The target was a bacterial four helix bundle protein with the sequence: MKEKAFDLESRLITFAVRIIRTAEALPRTPTGNHIRNQLLRCGTSPAPNYAEAQSAESRADFSHKLKIVLKELRETRVWLLMIQQTGLIKPVNSLDALVHETNELTAIFVASLKTTTKGRT

The starting antibody Fv, with heavy chain (HC) and light chain (LC) each numbered sequentially, was: VH: DVQLVESGGGLVQPGGSRKLSCAASGFTFSKSKMHWVRQAPEMGLEWVAYISPGGTTKYYGDTVKGRFTISRDNPKNTLFLQMTSLRSEDTAMYYCARERTRGDIDTQPLDYWGQGTSVTVSS VL: NIMLTQSPSSLAVSAGERVTMSCKSTQSLKGSIDDKYYLAWYQQKPGQSPKLLIYWASNRYSGVPDRFTGSGSGTDFTLTINSVQPEDLAVYYCHQSYDLHTFGGGTKLEIK

Folding the sequences together gives this model.
């Protein structure tokens, strides 16, 4: 198992912790509850899906897990932007680094999928 | 060492335009939240603008909204403030400031400030 | 809009004296995520840029002498200098970052 894969899994766990903290800070209203549930689902799933991909028994299974990770990261970004634009979390710019990290992680998985679909690893 | 160096100030006529620059070094500029803050002569501090690390989120103070545009060039480690429709009340020292970061958690204080560049709007 | 009111606007004290200055906000500065108060204090010496002293109401920034203490919660905040030194001659500003950004009007400290 490569040291790089452990570093990325740890990074995704840290990301998930930041998502959990953000979700818990949302107001206890119907709107806040809806967004909390959606953000928790999509923002915490990249870590376990990537961890499962490290144990994939085929290239197709590995690629499928990475596509799930990518889908969830793209959705997470949109939920975070909705939270910012509605002012549900203050200070509003406190989420800017989390949005930025979401974009960086997305780019990593785009690149990983390109490598996986083009050749052997 | 962290450094922030502002430039582009000077004398400008009312209604005119001016673009300020801030050269950053000694930290990862592309991961930092950046601000402009101004101080009129013998007056207090006034926050002007904010830009996110990726440049996609921007906020402005009410007195400059619609007239000023903050931007950044991350490959060149440079922050900008485009000012238009300048008024006499825009006369101030303009500071570039970095928002503190620590680990993976954002903070809100402005922990490094440049020396400032002076803008005078006078007819 | 959040307004910050600093008092007094100026004061003069002798070296070694204890100084207290106030910053009051029109609304609570308690953050949603971490329950911190998004209030900072800056020192601006004559002819210089501002320097960060205190963040999150009570946390001393690295390198700031122990004589500087921030306190308060909700809407009421205080900066205390326990034993004023000659080099503390400055204007002190509070700053909120809870909803965009606002600075107080400043408190000018002079040393007799």
């Amino acid at each position: 198992m490569k040291e790089k894969a452990f570093d990325l899994e740890s990074r995704l766990i840290t990301f998930a912790v930041r998502i959990i903290r953000t979700a818990e800070a949302l107001p206890r209203t119907p709107t806040g509850n809806h967004i909390r549930n959606q953000l928790l689902r999509c923002g915490t799933s990249p870590a376990p899906n990537y961890a499962e991909a490290q144990s994939a028994e085929s290239r197709a299974d590995f690629s499928h897990k990475l596509k799930i990770v990518l889908k969830e990261l793209r959705e997470t970004r949109v939920w975070l932007l909705m939270i910012q634009q509605t002012g549900l979390i203050k200070p509003v710019n406190s989420l800017d680094a989390l949005v930025h990290e979401t974009n960086e992680l997305t780019a990593i998985f785009v690149a990983s999928l390109k490598t996986t679909t083009k050749g052997r690893t | 060492d962290v450094q922030l160096v502002e430039s582009g100030g000077g004398l400008v006529q009312p209604g005119g335009s001016r673009k300020l620059s801030c050269a950053a070094s000694g930290f990862t500029f592309s991961k930092s939240k950046m601000h402009w803050v101004r101080q009129a002569p013998e007056m207090g501090l006034e926050w002007v603008a904010y830009i996110s690390p990726g440049g996609t989120t921007k906020y402005y103070g009410d007195t400059v909204k619609g007239r000023f545009t903050i931007s950044r060039d991350n490959p060149k480690n440079t922050l900008f403030l485009q000012m238009t429709s300048l008024r006499s009340e825009d006369t101030a020292m303009y500071y570039c400031a970095r928002e503190r970061t620590r680990g993976d958690i954002d903070t809100q204080p402005l922990d490094y400030w440049g020396q400032g560049t002076s803008v005078t709007v006078s007819s | 809009n959040i307004m910050l009111t600093q008092s007094p606007s100026s004061l003069a004290v002798s070296a070694g004296e204890r100084v207290t200055m106030s910053c009051k906000s029109t609304q609570s500065l308690k953050g949603s995520i971490d329950d911190k108060y998004y209030l900072a204090w800056y020192q601006q010496k004559p002819g210089q840029s501002p320097k960060l002293l205190i963040y999150w109401a009570s946390n001393r920034y690295s390198g700031v002498p122990d004589r500087f203490t921030g306190s308060g919660s909700g809407t009421d905040f205080t900066l205390t200098i326990n034993s004023v030194q000659p080099e503390d001659l400055a204007v002190y500003y509070c700053h909120q970052s809870y909803d965009l950004h606002t600075f107080g009007g400043g408190t000018k400290l002079e040393i007799k």

All structures and changes in binding were predicted by computer rather than measured at the bench.

Following the substitutions LC Gly31 to Ile and LC Asp99 to Arg, the complex was predicted to be far less stable than with the starting design. LC Asp99, in CDR-L3, had formed a salt bridge with target Lys90, while LC Gly31, in CDR-L1, had only grazed target Lys90 and Pro91. The variant could not be placed reliably on the target. Arginine would put a positive charge beside the lysine, a plausible cause, but replacing a flexible glycine could also have strained CDR-L1. Neither substitution was kept.

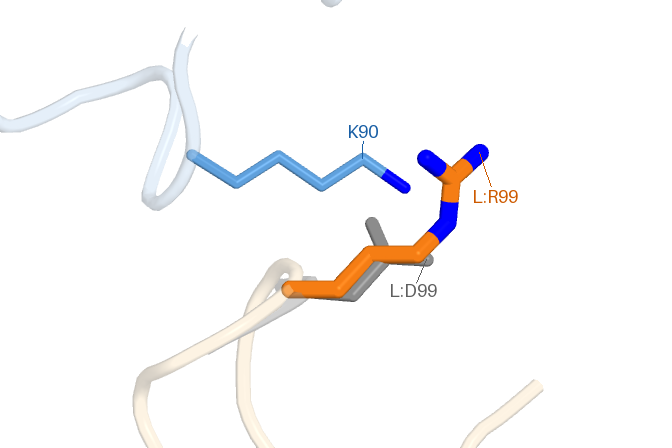
LC Asp99 to Arg beside target Lys90, with the variant laid onto the earlier pose, the old side chain in gray, the new one in orange and the target residue in blue. Only one of the repeated predictions is pictured each time, with dashes for its possible hydrogen bonds; the text follows the consensus of the predictions, so the two can differ.

Our model suggested that HC Asp104 to Asn with LC Ser32 to Leu severely hindered recognition of the target. HC Asp104 had rested against target Arg18. LC Ser32 had lain against target Ile89 and Lys90 and hydrogen bonded to the Lys90 backbone, partly through its own main chain. No dependable binding arrangement emerged for the variant. Leucine is bulkier than serine and lacks its hydroxyl, and asparagine removes a negative charge near an arginine, so either change could have been responsible. The starting design remained the running best.

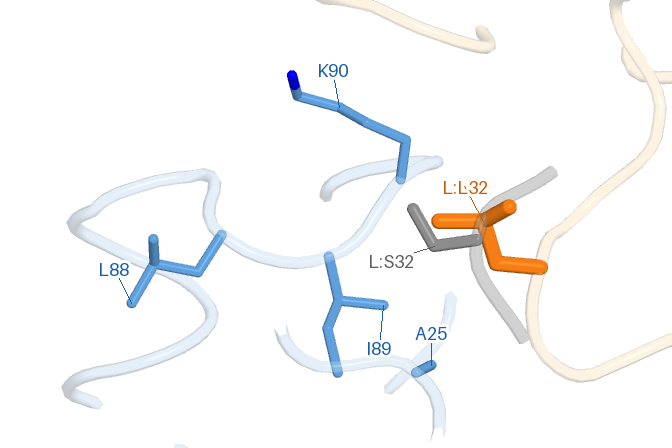
LC Ser32 to Leu, shown with target Ala25, Leu88, Ile89 and Lys90.

For predicted binding to the target, HC Glu99 to Gln was beneficial. This CDR-H3 residue hydrogen bonded to target Asn93 both before and after, while HC Asp104 lost its contact with target Arg18. The contacts alone did not explain the gain, though a neutral amide may be easier to bury beside an asparagine than a charged carboxylate. This variant became the running best.

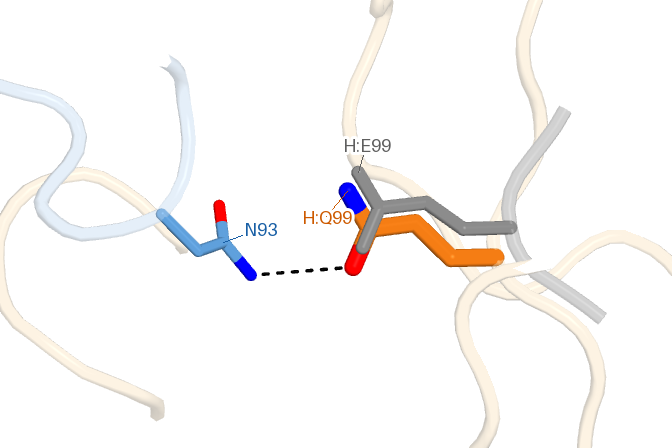
HC Glu99 to Gln next to target Asn93.

In simulations of the complex, the variant with LC Tyr38 to Asp and LC Leu100 to Met was predicted to bind far less favorably than the running best. LC Tyr38 had sat against target Pro91, and LC Leu100 had just brushed target Val92. The variant's position on the target was uncertain. Aromatic rings make good partners for proline, and a small charged aspartate probably could not supply that surface, although the methionine may have contributed. Both substitutions were dropped.

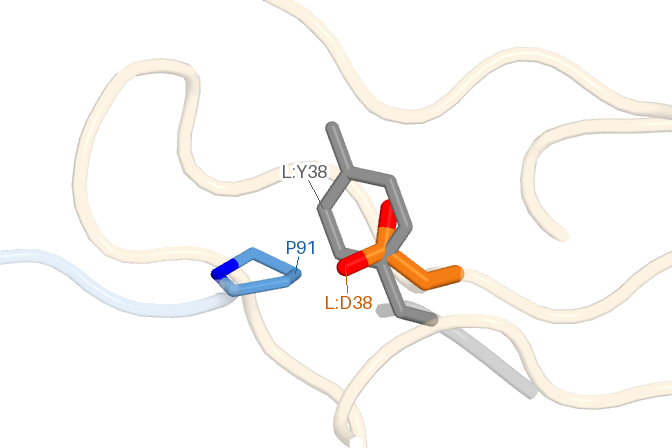
LC Tyr38 to Asp next to target Pro91.

Following HC Ser52 to Phe, the modelled complex was about as stable as that of the running best. The serine, in CDR-H2, had been in contact with target Asp96, whereas the phenylalanine hardly reached it. The position seemed to tolerate a large ring without gaining from it, and serine was retained.

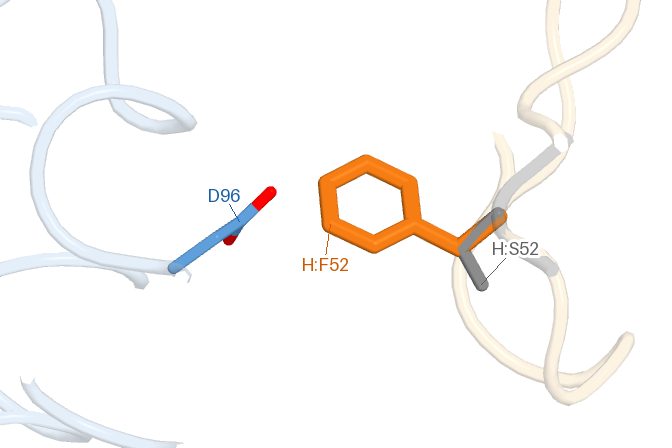
HC Ser52 to Phe near target Asp96, with the old binder laid onto the new pose.

Our model suggested that HC Lys33 to Gln had little effect on recognition of the target. The CDR-H1 lysine had hydrogen bonded to the backbone of target Asn93, while the glutamine made only glancing contact with target Asn93 and Asp96. Elsewhere, HC Asp104 regained its contact with target Arg18. The lost bond was perhaps worth little, or was offset by that contact. The substitution was not carried forward.

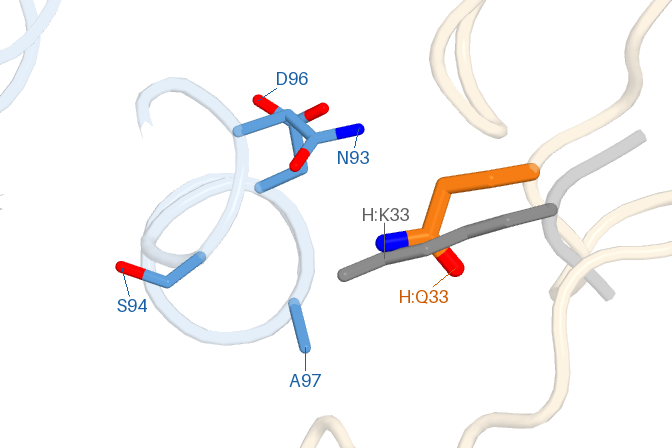
HC Lys33 to Gln, shown with target Asn93, Ser94, Asp96 and Ala97.

HC Arg102 to Tyr together with HC Gln108 to Asn was computed to be beneficial for binding. Both lay in CDR-H3, where neither residue at position 102 touched the target consistently. HC Gln108 had leaned on target Pro91 and hydrogen bonded to target Asn93, and the shorter asparagine kept only the hydrogen bond. HC Asp106 now also bonded to target Asn93, while LC Ser32 lost its packing against target Lys90. The loop may have settled more closely around Asn93, but the effect could not be assigned to either substitution. Both entered the running best.

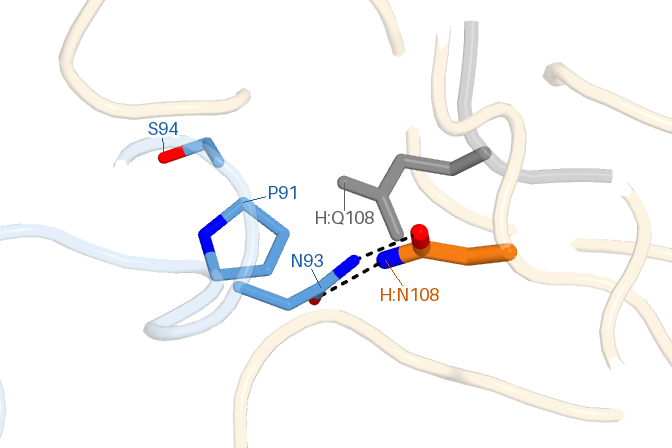
HC Gln108 to Asn, shown with target Pro91, Asn93 and Ser94.

In simulations, the variant with LC Tyr38 to Gln and LC Asp99 to Asn was computed to bind much less favorably than the running best. LC Gln38 still lay against target Pro91, but LC Asn99 lost the salt bridge and only skimmed target Lys90 and Val92. The binder also shifted. HC Lys33 traded the salt bridge it had by then formed with target Asp96 for a bond to the target Asn93 backbone. HC Asp106 lost its bond to Asn93, along with its closeness to the like-charged Asp96. New contacts, from the HC Ser30 backbone to target His100 and from HC Tyr50 to target Asn93, evidently did not compensate. Since asparagine nearly matches aspartate in shape, the missing charge was a likely factor, though the missing aromatic ring could have mattered as much. The variant was discarded.

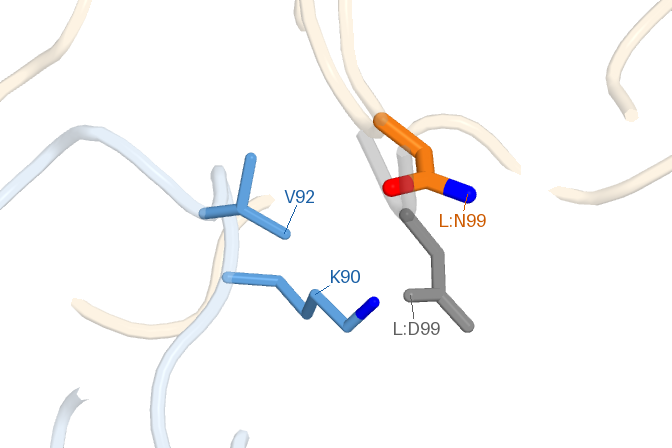
LC Asp99 to Asn near target Lys90 and Val92.

Following HC Tyr59 to Arg and LC Ser32 to Ile, the predicted complex was far less stable. HC Tyr59 had only lightly touched target Val92, whereas LC Ser32 had contacted target Ile89 and bonded to the target Lys90 backbone. The model found no convincing placement for this variant. As with the earlier leucine, a bulky hydrophobic residue may have disturbed the close backbone pairing at LC position 32, but neither was tested alone. The running best was unchanged.

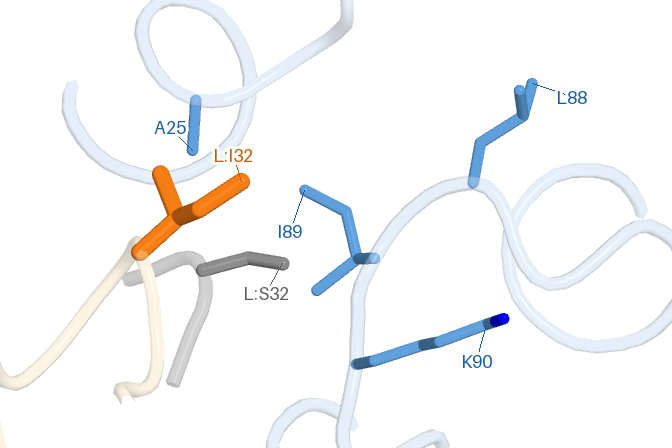
LC Ser32 to Ile with target Ala25, Leu88, Ile89 and Lys90, the variant laid onto the earlier pose.

Our model suggested that LC Tyr98 to Glu hindered recognition of the target. Both side chains rested against target Lys90, but the glutamate formed no salt bridge despite its complementary charge. Added contacts of HC Tyr59 with target Val92 and of LC Ser32 with target Lys90 did not rescue the variant. The tyrosine ring probably offered a better surface for the long lysine side chain, and it was kept.

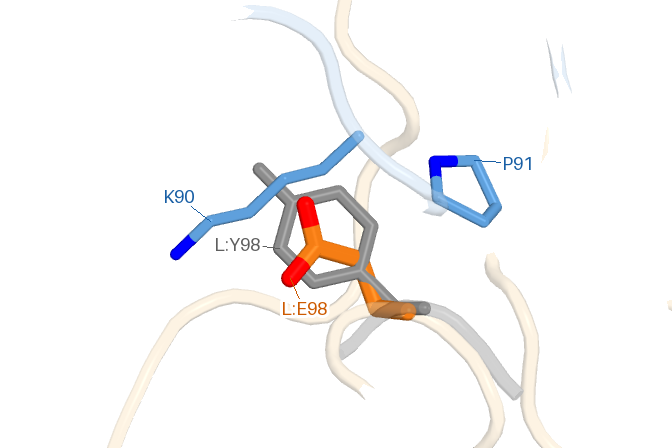
LC Tyr98 to Glu beside target Lys90 and Pro91.

For modelled binding to the target, LC Tyr98 to Ile was strongly detrimental. Where the tyrosine had supported target Lys90, the isoleucine variant gave no trustworthy complex to inspect. Taken with the glutamate result, this suggested that neither hydrophobicity nor negative charge was sufficient here, and that the reach and flat face of tyrosine mattered. LC Tyr98 again stayed.

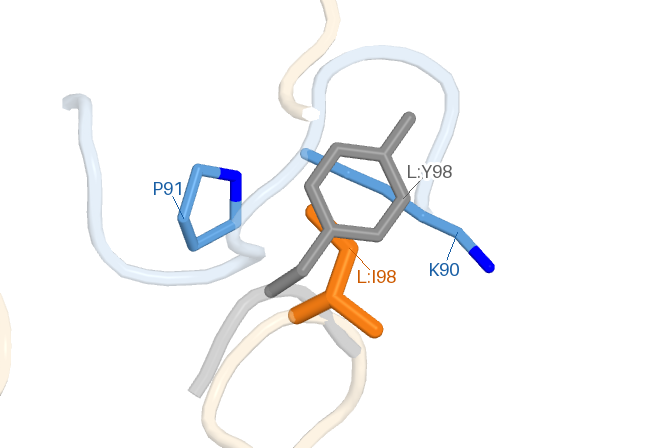
LC Tyr98 to Ile beside target Lys90 and Pro91.

In simulations of the complex, the variant with LC Ser32 to Asp and LC Ile33 to Leu was predicted to bind more favorably than the running best. LC Asp32 preserved the contact with target Ile89 and the hydrogen bonding to the target Lys90 backbone, and it also packed against that lysine. LC Ile33 had touched target Ala25, Ile89 and Ser94. The leucine kept Ile89 and Ser94 but exchanged Ala25 for Thr22 and Leu95 on the target's helices. HC Tyr59 also settled against target Val92. Leucine may have fitted this largely hydrophobic patch better, and a short acidic residue may have suited the neighborhood of Lys90, but their effects were not separated. Both were carried forward.

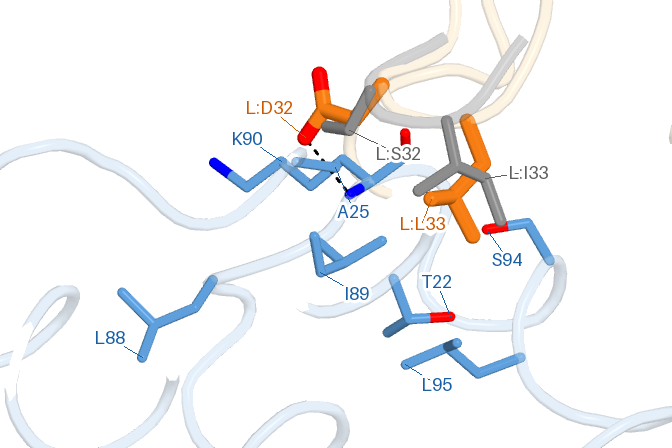
LC Ser32 to Asp and LC Ile33 to Leu among target Thr22, Ala25, Ile89, Lys90, Ser94 and Leu95.

Following HC Asn108 to Asp and LC Asp99 to Ile, the computed complex was less stable. HC Asp108 lost the hydrogen bond to target Asn93 and made only marginal contact with it and target Pro91. LC Ile99 still lay against target Lys90 but could not form a salt bridge. The bond from HC Asp106 to target Asn93 and the contact of HC Tyr59 with target Val92 disappeared too. Each substitution thus removed a polar interaction, and another acid near HC Asp106 may have unsettled CDR-H3. Neither was kept.

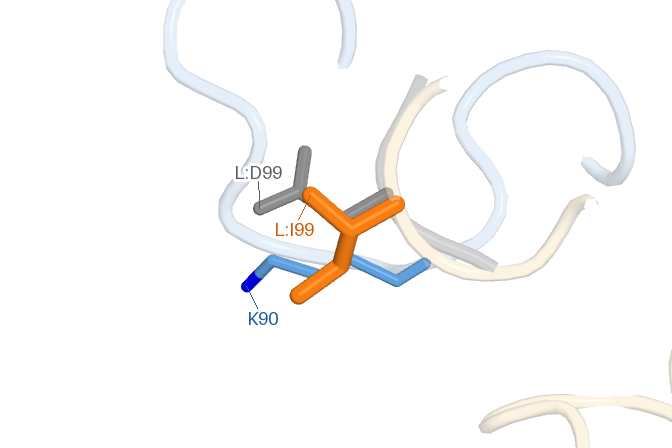
LC Asp99 to Ile next to target Lys90.

Our model suggested that HC Lys33 to Arg with LC Asp32 to Glu greatly hindered recognition of the target. HC Arg33 retained the salt bridge with target Asp96, and LC Glu32 retained the packing against target Ile89 and Lys90 and the bonding to the Lys90 backbone. The contacts therefore did not explain the loss. Both substitutions conserved charge while lengthening the side chain, so a poorer fit was one possibility. The variant was set aside.

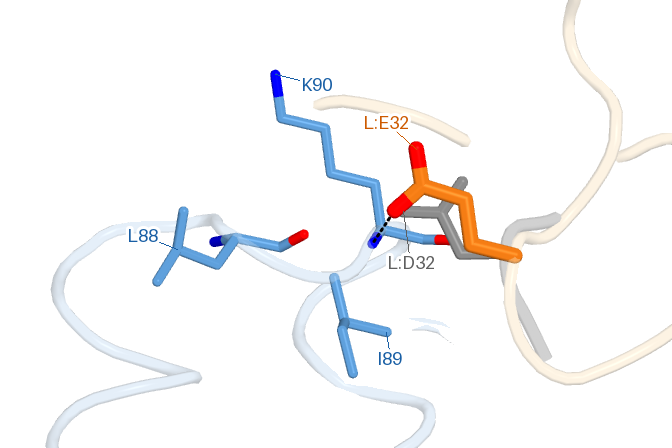
LC Asp32 to Glu, shown with target Leu88, Ile89 and Lys90.

The best design overall carried HC Glu99 to Gln, HC Arg102 to Tyr, HC Gln108 to Asn, LC Ser32 to Asp and LC Ile33 to Leu. It was predicted to bind far better than the starting design, with moderate confidence in the modelled interface. Its sequence was: VH: DVQLVESGGGLVQPGGSRKLSCAASGFTFSKSKMHWVRQAPEMGLEWVAYISPGGTTKYYGDTVKGRFTISRDNPKNTLFLQMTSLRSEDTAMYYCARQRTYGDIDTNPLDYWGQGTSVTVSS VL: NIMLTQSPSSLAVSAGERVTMSCKSTQSLKGDLDDKYYLAWYQQKPGQSPKLLIYWASNRYSGVPDRFTGSGSGTDFTLTINSVQPEDLAVYYCHQSYDLHTFGGGTKLEIK

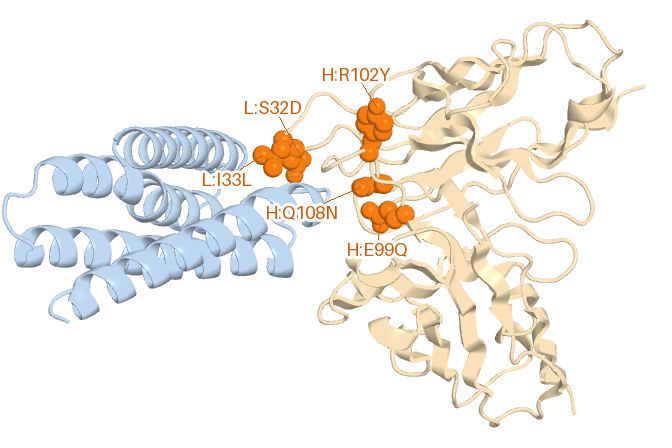
The whole final complex, with the target in pale blue, the binder in pale orange and the side chains that differ from the start as orange spheres.

Overall, the predictions favored a binder that gripped the target from Ile89 to Asp96. Around target Lys90, they favored tyrosine at LC 98, the preference best supported by single substitutions, along with a salt-bridging aspartate at LC 99 and a short polar residue at LC 32 that paired with the target backbone. They also favored leucine at LC 33 against target Thr22, Ile89 and Leu95, and an aromatic ring at LC 38 against target Pro91. Target Asn93 was best served by neutral amides at HC 99 and HC 108, with HC Asn108 and Asp106 supplying the hydrogen bonds in the final design. HC Tyr59 against target Val92 and HC Lys33 against target Asp96 completed the interface, although glutamine had earlier been tolerated at HC 33.

The predictions disfavored glutamate or isoleucine at LC 98. On the less certain evidence of paired substitutions, they also argued against removing the negative charge at LC 99, losing the ring at LC 38, placing an acid at HC 108, and putting a longer or bulky hydrophobic side chain at LC 32.